Designing a nanobody against CbiX

The target is CbiX, a cobalamin biosynthesis protein from Rhodocyclales, or possibly one domain of it. The site spans a helix, a neighboring strand, and the loop and helix that follow, mixing hydrophobic patches with charged side chains.

Target sequence: MDALILLAHGARDPDWAAPLRRLQEVVGRQTDAEVHLAFLEFMLPTLPVAIDTAVERGASRISVLPVFLAQSGHVKRDLPEILAQAQSRHPQVSLDLYPALGEAPEVIAALAAAALRAHDGA

Starting nanobody: QVQLVESGGGLVQPGGSLRLSCVASGFTFDTYRANWFRQAPGKEREFVAGVFYEAGILYYADSVKGRFTVSRDDAKNTVYLQMNSLKPEDTGVYYCKRVSRSSFRPLWGQGTQVTVSS

Predicted structure:
Amino acid sequence: MDALILLAHGARDPDWAAPLRRLQEVVGRQTDAEVHLAFLEFMLPTLPVAIDTAVERGASRISVLPVFLAQSGHVKRDLPEILAQAQSRHPQVSLDLYPALGEAPEVIAALAAAALRAHDGA
Amino acid sequence: QVQLVESGGGLVQPGGSLRLSCVASGFTFDTYRANWFRQAPGKEREFVAGVFYEAGILYYADSVKGRFTVSRDDAKNTVYLQMNSLKPEDTGVYYCKRVSRSSFRPLWGQGTQVTVSS
């Protein structure tokens, strides 16, 4: 089966993840894949744990989707390294890391539309 | 319309070498990540080697470390897999998979057959 891992930075405030849980729900209604959340800092699970859990649950194809607008220099190196190590642990799994979702043209367009609706409503 | 075409497969004796190529056709293919997979008859497809373009990180399955090397020629939109010290266990169809930064959609090539036999 397939798994999607929505990756976010995390924060000390446990309510910080509420929009990510909403995204998880919306995506989950539109796919048969299992949809997991993972975090870089402050919150559990971490990305390596989320990958290992998805494999333990029988995932043969895992997509890691960073829910970021942009990536810091450390993240640009850290994520590929985590993915490389996870792929080595699970050679039978198709494990994909995508660019930050904020780089997707359709995401940029959606953010722009929302911003303009807010401005025009003011 | 970007297409991936693998080439360079063939029949080779144990201990031999082959170099596979994965060419991305089309206007611009801004690669984020490229991977090689292989599939032996009756088995599941398995990861072989990969590269993250921006980070410059290369990574390999344990079964091929020290024998296989990934490289790329960005001017030719090509990713290579140099396979040395080939073993019968390396026999299979080798697939190139690439993720574009611009479309987020992964693409697969059609595969190239590698047969290692005496």
């Amino acid at each position: 089966m397939d798994a999607l891992i929505l990756l976010a930075h995390g924060a000390r405030d446990p309510d910080w993840a509420a929009p990510l849980r909403r995204l998880q729900e919306v995506v989950g209604r539109q796919t048969d894949a299992e949809v997991h959340l993972a975090f870089l800092e402050f919150m559990l699970p971490t990305l390596p744990v989320a990958i290992d859990t998805a494999v333990e649950r029988g995932a043969s194809r895992i997509s890691v989707l960073p829910v970021f607008l942009a990536q810091s220099g450390h993240v640009k190196r850290d994520l590929p390294e985590i993915l490389a190590q996870a792929q080595s642990r699970h050679p039978q799994v198709s494990l994909d890391l995508y660019p930050a979702l904020g780089e997707a043209p359709e995401v940029i367009a959606a953010l722009a539309a929302a911003a303009l609706r807010a401005h025009d409503g003011a | 319309q970007v297409q991936l075409v693998e080439s360079g497969g063939g029949l080779v004796q144990p201990g031999g070498s082959l170099r596979l190529s994965c060419v991305a056709s089309g206007f611009t293919f801004d690669t984020y990540r490229a991977n090689w997979f292989r599939q032996a008859p009756g088995k599941e497809r398995e990861f072989v080697a990969g590269v993250f373009y921006e980070a410059g990180i290369l990574y390999y399955a344990d079964s091929v470390k020290g024998r296989f090397t990934v490289s790329r020629d960005d001017a030719k939109n090509t990713v290579y897999l140099q396979m040395n010290s080939l073993k019968p266990e390396d026999t299979g169809v080798y697939y190139c998979k690439r993720v574009s930064r611009s479309s987020f959609r992964p693409l697969w090539g059609q595969g190239t057959q590698v047969t290692v036999s005496s």

All structures and binding effects here come from computation, and none has been measured. Residues are numbered sequentially along each chain, without an antibody numbering scheme. Each mutant is compared with the parent, the best design so far, and every swap is in the nanobody.

What happens with Y32H in CDR1, N35D just beyond it, F52Y in CDR2 and R101H in CDR3? Computed binding is about unchanged, and the parent stays. H32 only grazes the target's L97, where tyrosine covered L97, Y98 and P99, and D35 gives up faint contacts. Y52 loses the target's L83, and H101 loses the salt bridge to its E103. The nanobody's F104 gains a backbone hydrogen bond to the target's Y98, so gains and losses may cancel.

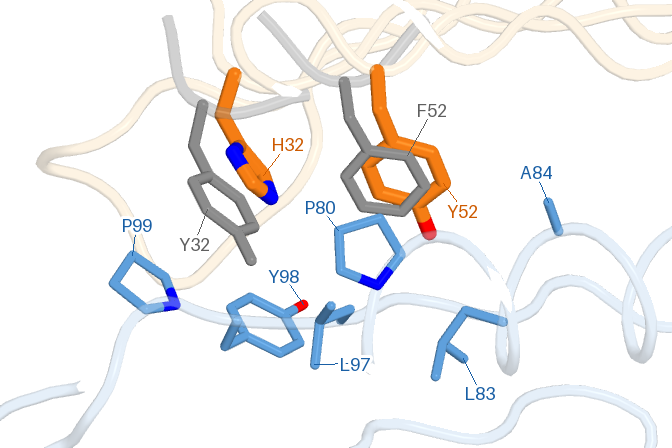
F52Y and Y32H near the target's P80, L83 and L97 to P99, with old side chains gray, new ones orange and target residues blue. Throughout, dashed lines are the polar contacts of just the one model drawn; the text counts only contacts that most of the models share.

How does R33I, in CDR1, fare? Predicted affinity increases, and this mutant becomes the parent. Arginine made a salt bridge with the target's D96 and a hydrogen bond to its L95 backbone; isoleucine instead rests against L97. Exposed polar contacts compete with water, so a compact hydrophobic contact may be worth more here.

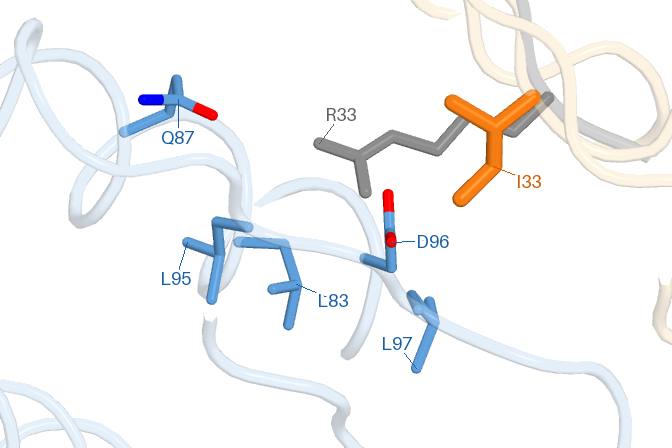
R33I beside the target's L95, D96 and L97.

What about S102K, in CDR3? Computed binding goes down, so the swap is dropped. Serine brushed the target's P105, and lysine finds no lasting partner. So small a change in contacts does not explain the loss.

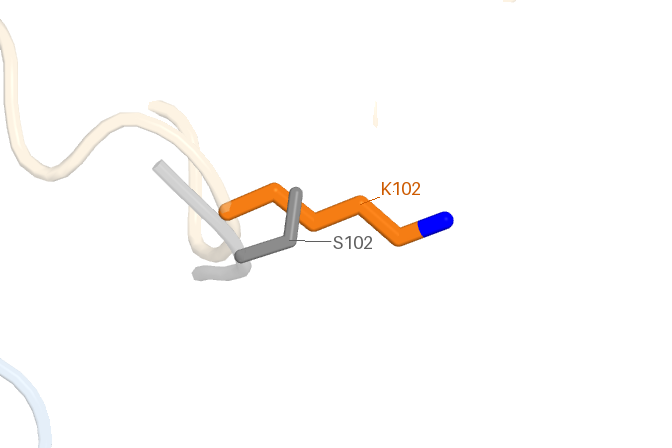
S102K, with no target residue near enough to draw.

Suppose I33Q and A34M in CDR1 come with V99A and F104Y in CDR3? The set is predicted to destabilize the complex greatly and is discarded. The nanobody shifts, and its Y32 leaves the target's L97 to P99. Q33 hydrogen-bonds to the target's strand backbone, A99 meets D96 where valine met Y98, and position 34 still has no steady contact. Y104 abandons the phenylalanine's broad patch around Y98 to A104 for a backbone hydrogen bond with the target's R61. No single swap can be blamed.

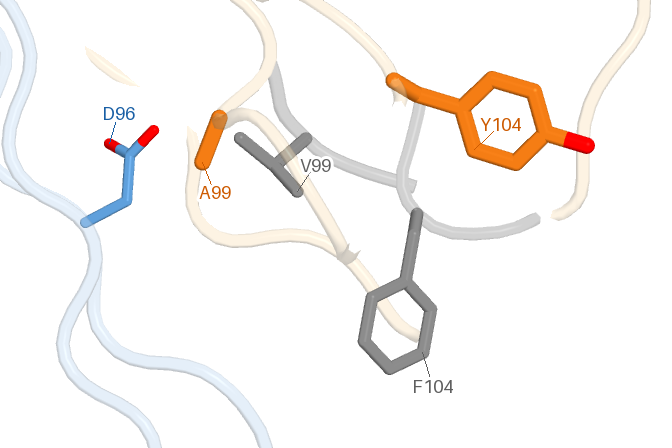
F104Y and V99A near the target's D96, with the old binder laid onto the new pose.

What does F52L do in CDR2? Predicted affinity decreases sharply, and the parent stays. Phenylalanine spanned P80 and L83 on the target's helix and L97 on its strand, while leucine reaches only P80. The nanobody's Y59 also loses the target's Q87. Being hydrophobic seems insufficient without the ring's reach.

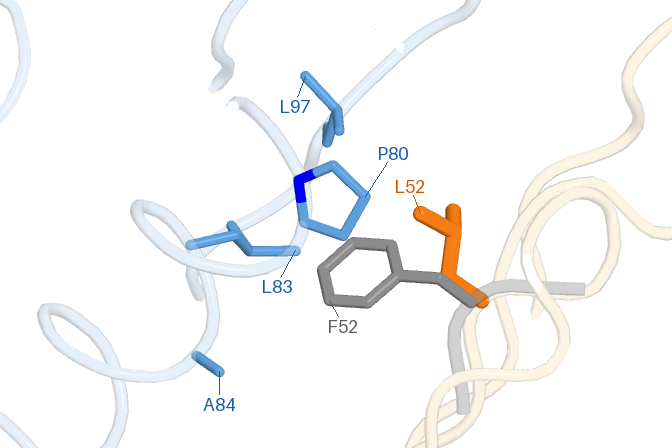
F52L among the target's P80, L83, A84 and L97.

And E54L, further along CDR2? Computed binding falls a long way, so glutamate stays. Leucine still lies against the target's K76 but cannot form glutamate's salt bridge with it, which suggests that the charge matters.

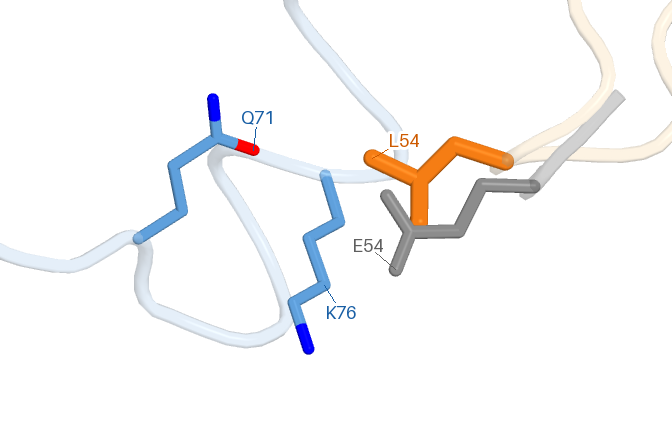
E54L near the target's Q71 and K76.

What follows from P106A, late in CDR3? It is predicted to stabilize the complex and joins R33I in the parent. Proline lightly touched the target's R61 and Y98, and alanine is just as lightly placed against D96 and Y98. These contacts do not explain the gain, though removing proline's backbone constraint might let the loop settle.

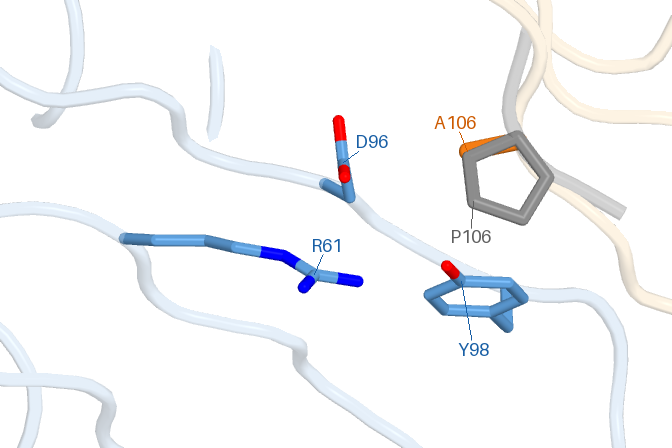
P106A near the target's R61, D96 and Y98.

How does position 54 respond to a small polar residue, E54S? Predicted affinity decreases, and the swap is not kept. Serine, short and uncharged, loses both the salt bridge and the close contact with the target's K76.

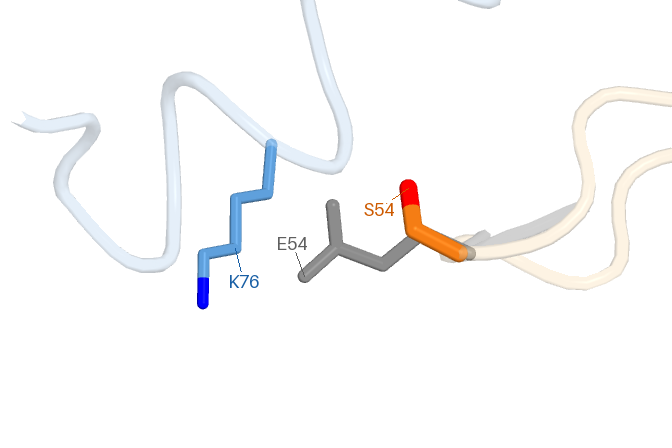
E54S and the target's K76.

What is the effect of F104L in CDR3? Computed binding goes down, leaving the parent in place. Leucine keeps the target's Y98, P99 and A104 but loses A100, L101 and E103. A broad ring probably covers this turn into the helix more fully.

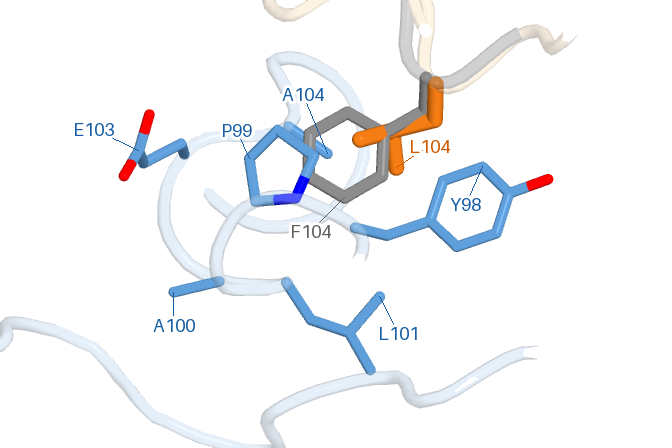
F104L against the target's Y98 to L101, E103 and A104.

What if the side chain at 52 is removed by F52G? The swap is predicted to destabilize the complex severely and is dropped. Glycine holds none of the ring's contacts with the target's P80, L83, A84 and L97. The nanobody shifts, its Y32 leaving L97 to P99 and its F104 meeting P80, so the ring appears to help set the whole orientation.

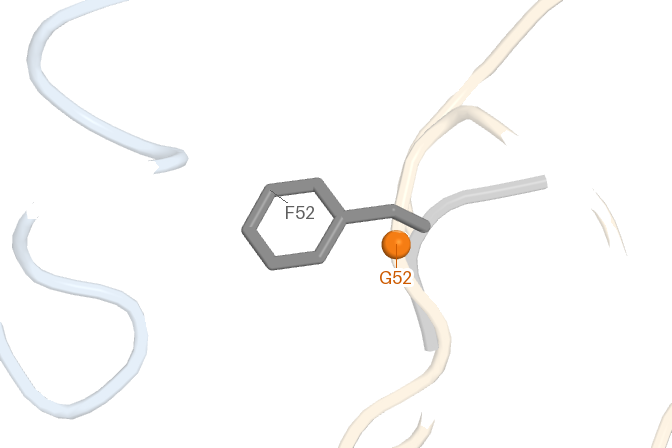
F52G, with the old binder laid onto the new pose and no target residue near enough to draw.

Where does Y59W, in CDR2, lead? Predicted affinity decreases, so tyrosine remains. Tryptophan keeps the target's A84 but loses Q87, and the nanobody's F52 comes away from L83. The larger ring may fit poorly along the helix.

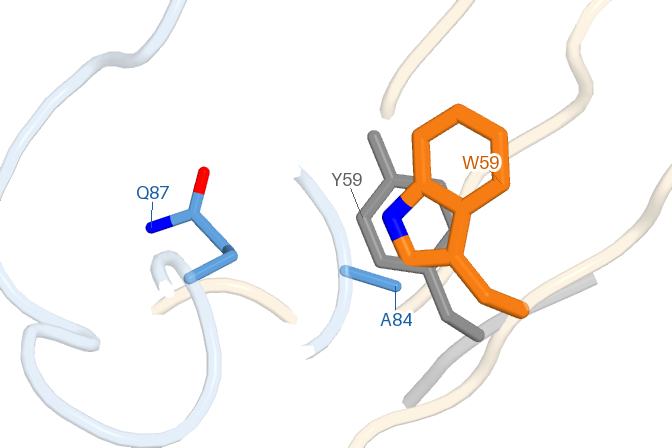
Y59W beside the target's A84 and Q87.

How about R101I, in CDR3? Computed binding drops steeply, and the parent stays. Arginine lay against the target's P99 and formed a salt bridge with E103, whereas isoleucine merely skims both. The nanobody's V99 also loses contact with the target's D96.

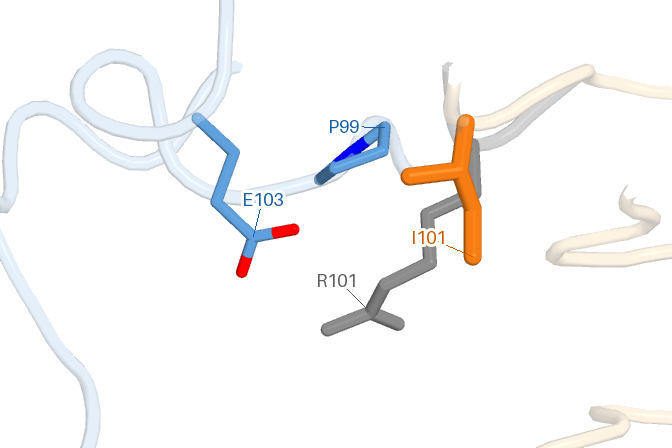
R101I near the target's P99 and E103.

What does R101V do at the same place? Predicted affinity again decreases greatly, and arginine stays. Valine keeps contact with the target's P99 but offers E103 nothing, and the nanobody's V99 again loses D96. Covering the proline is apparently not enough.

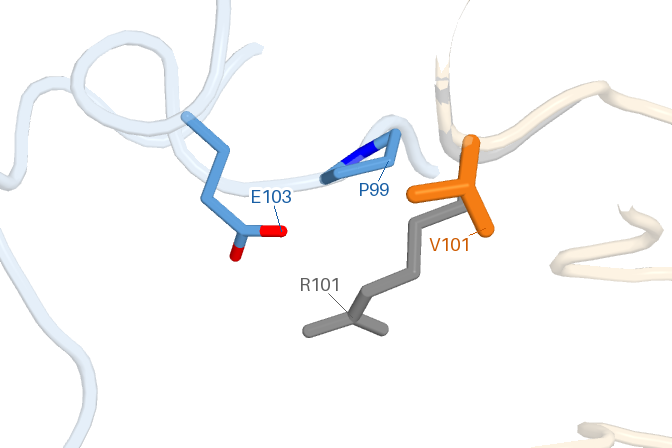
R101V near the target's P99 and E103.

Back in CDR2, what comes of E54I? It is predicted to destabilize the complex and is set aside. Isoleucine has no steady hold on the target's K76, and the nanobody's K97 now sits near the like-charged R61 of the target. Leucine, serine and isoleucine all lack the salt bridge, though the contacts do not explain why leucine costs most.

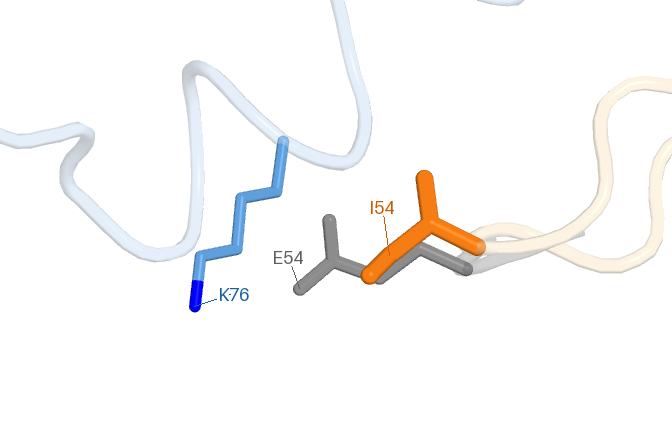
E54I and the target's K76.

And R101H on its own? Computed binding holds about level, and the parent is retained. Histidine stays against the target's P99 and replaces the salt bridge with a hydrogen bond to E103. Set beside isoleucine and valine, this suggests that a polar partner can serve without a full charge, although the earlier combination containing H101 held level without that bond.

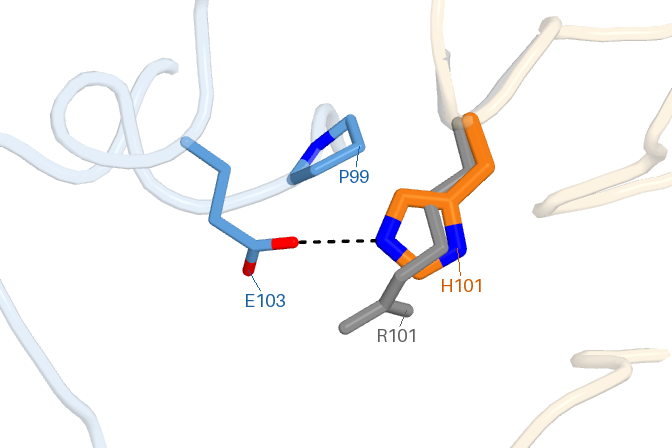
R101H near the target's P99 and E103.

What happens in CDR1 with I33K? Predicted affinity is essentially unchanged, and isoleucine stays. Lysine trades contact with the target's L97 for the L95 backbone hydrogen bond and D96 salt bridge that arginine once made. Either chemistry seems workable, so charge alone cannot explain why replacing arginine helped.

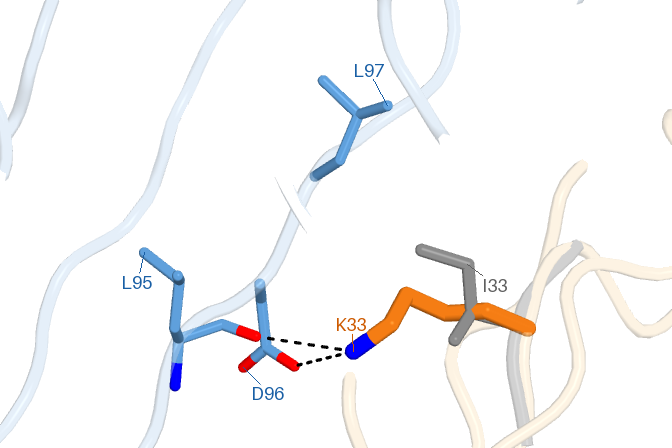
I33K beside the target's L95, D96 and L97.

What do I33L in CDR1, F52Y and Y59F in CDR2, and A106L in CDR3 do together? Computed binding goes up, and all are carried into the new parent. Y52 loses the target's A84 but keeps P80, L83 and L97, adding a hydrogen bond to the L97 backbone. F59 holds A84 and Q87 as tyrosine did. L33 moves from L97 to D96, where L106 also makes firmer contact than alanine. The nanobody's I57 gains the target's E81, and its Y60 a backbone hydrogen bond to S88. The credit belongs to the set, since no mutant isolates one swap.

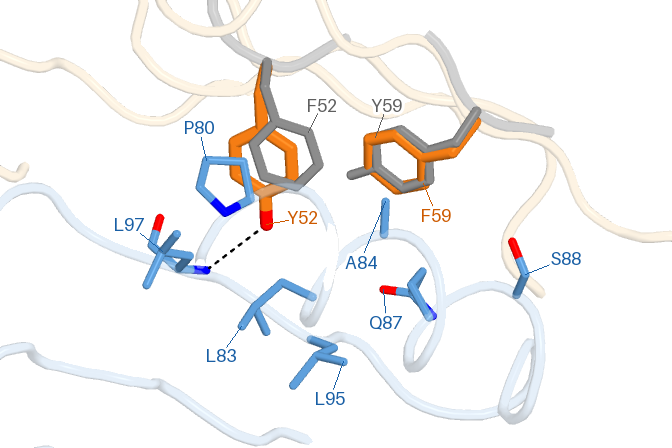
F52Y and Y59F near the target's P80, L83, A84, Q87, S88 and L97.

What about Y52N and F59L in CDR2, with K97R and F104W in CDR3? Predicted affinity decreases sharply, and the set is discarded. The parent's rings covered the target's helix and its Y98 to A104 patch, while its K97 bonded to the target's S94 and D96. The mutant cannot be placed reliably on the target, so its contacts are unknown and no single swap can be faulted.

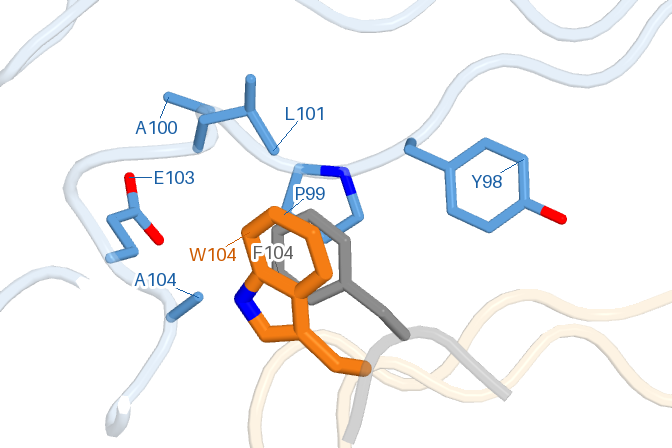
F104W with the target's Y98 to L101, E103 and A104.

How does Y52S fare in CDR2? It is predicted to destabilize the complex, so tyrosine stays. Serine keeps only the target's P80, losing L83, L97 and the backbone hydrogen bond, and the nanobody's Y60 loses its bond to the target's S88. Again a smaller side chain seems unable to span helix and strand.

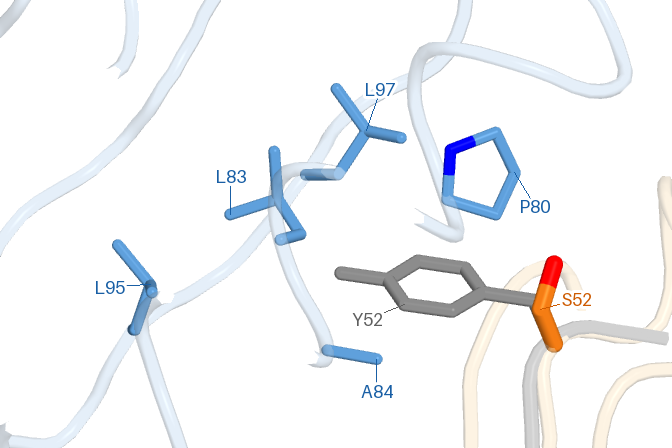
Y52S near the target's P80, L83, A84, L95 and L97.

The best design overall carries R33L, F52Y, Y59F and P106L relative to the start. Its computed binding is far higher, and its interface is modelled with confidence.

Final nanobody: QVQLVESGGGLVQPGGSLRLSCVASGFTFDTYLANWFRQAPGKEREFVAGVYYEAGILFYADSVKGRFTVSRDDAKNTVYLQMNSLKPEDTGVYYCKRVSRSSFRLLWGQGTQVTVSS

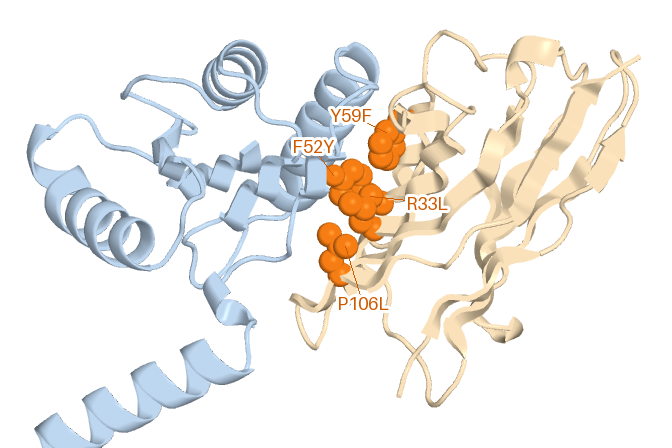
The final complex, with the target pale blue, the nanobody pale orange and side chains that differ from the start as orange spheres.

So what does this target want? The predictions favor aromatic rings at nanobody position 52, spanning the target's P80, L83 and L97, and at 104, where phenylalanine covers the Y98 to A104 patch. Tyrosine or phenylalanine suits 59, against the target's A84 and Q87. They also favor polar partners for the flanking charges: glutamate at 54 for the target's K76, and arginine or histidine at 101 for its E103. Position 33 accepts isoleucine, lysine or, in combination, leucine, and 106 does better with alanine than proline, ending as leucine. The nanobody's Y32, F37, F47 and K97 also line the interface but were never changed alone. The predictions argue against shrinking the rings at 52 or 104, tryptophan at 59, lysine at 102, serine at 54, and aliphatic side chains at 54 or 101.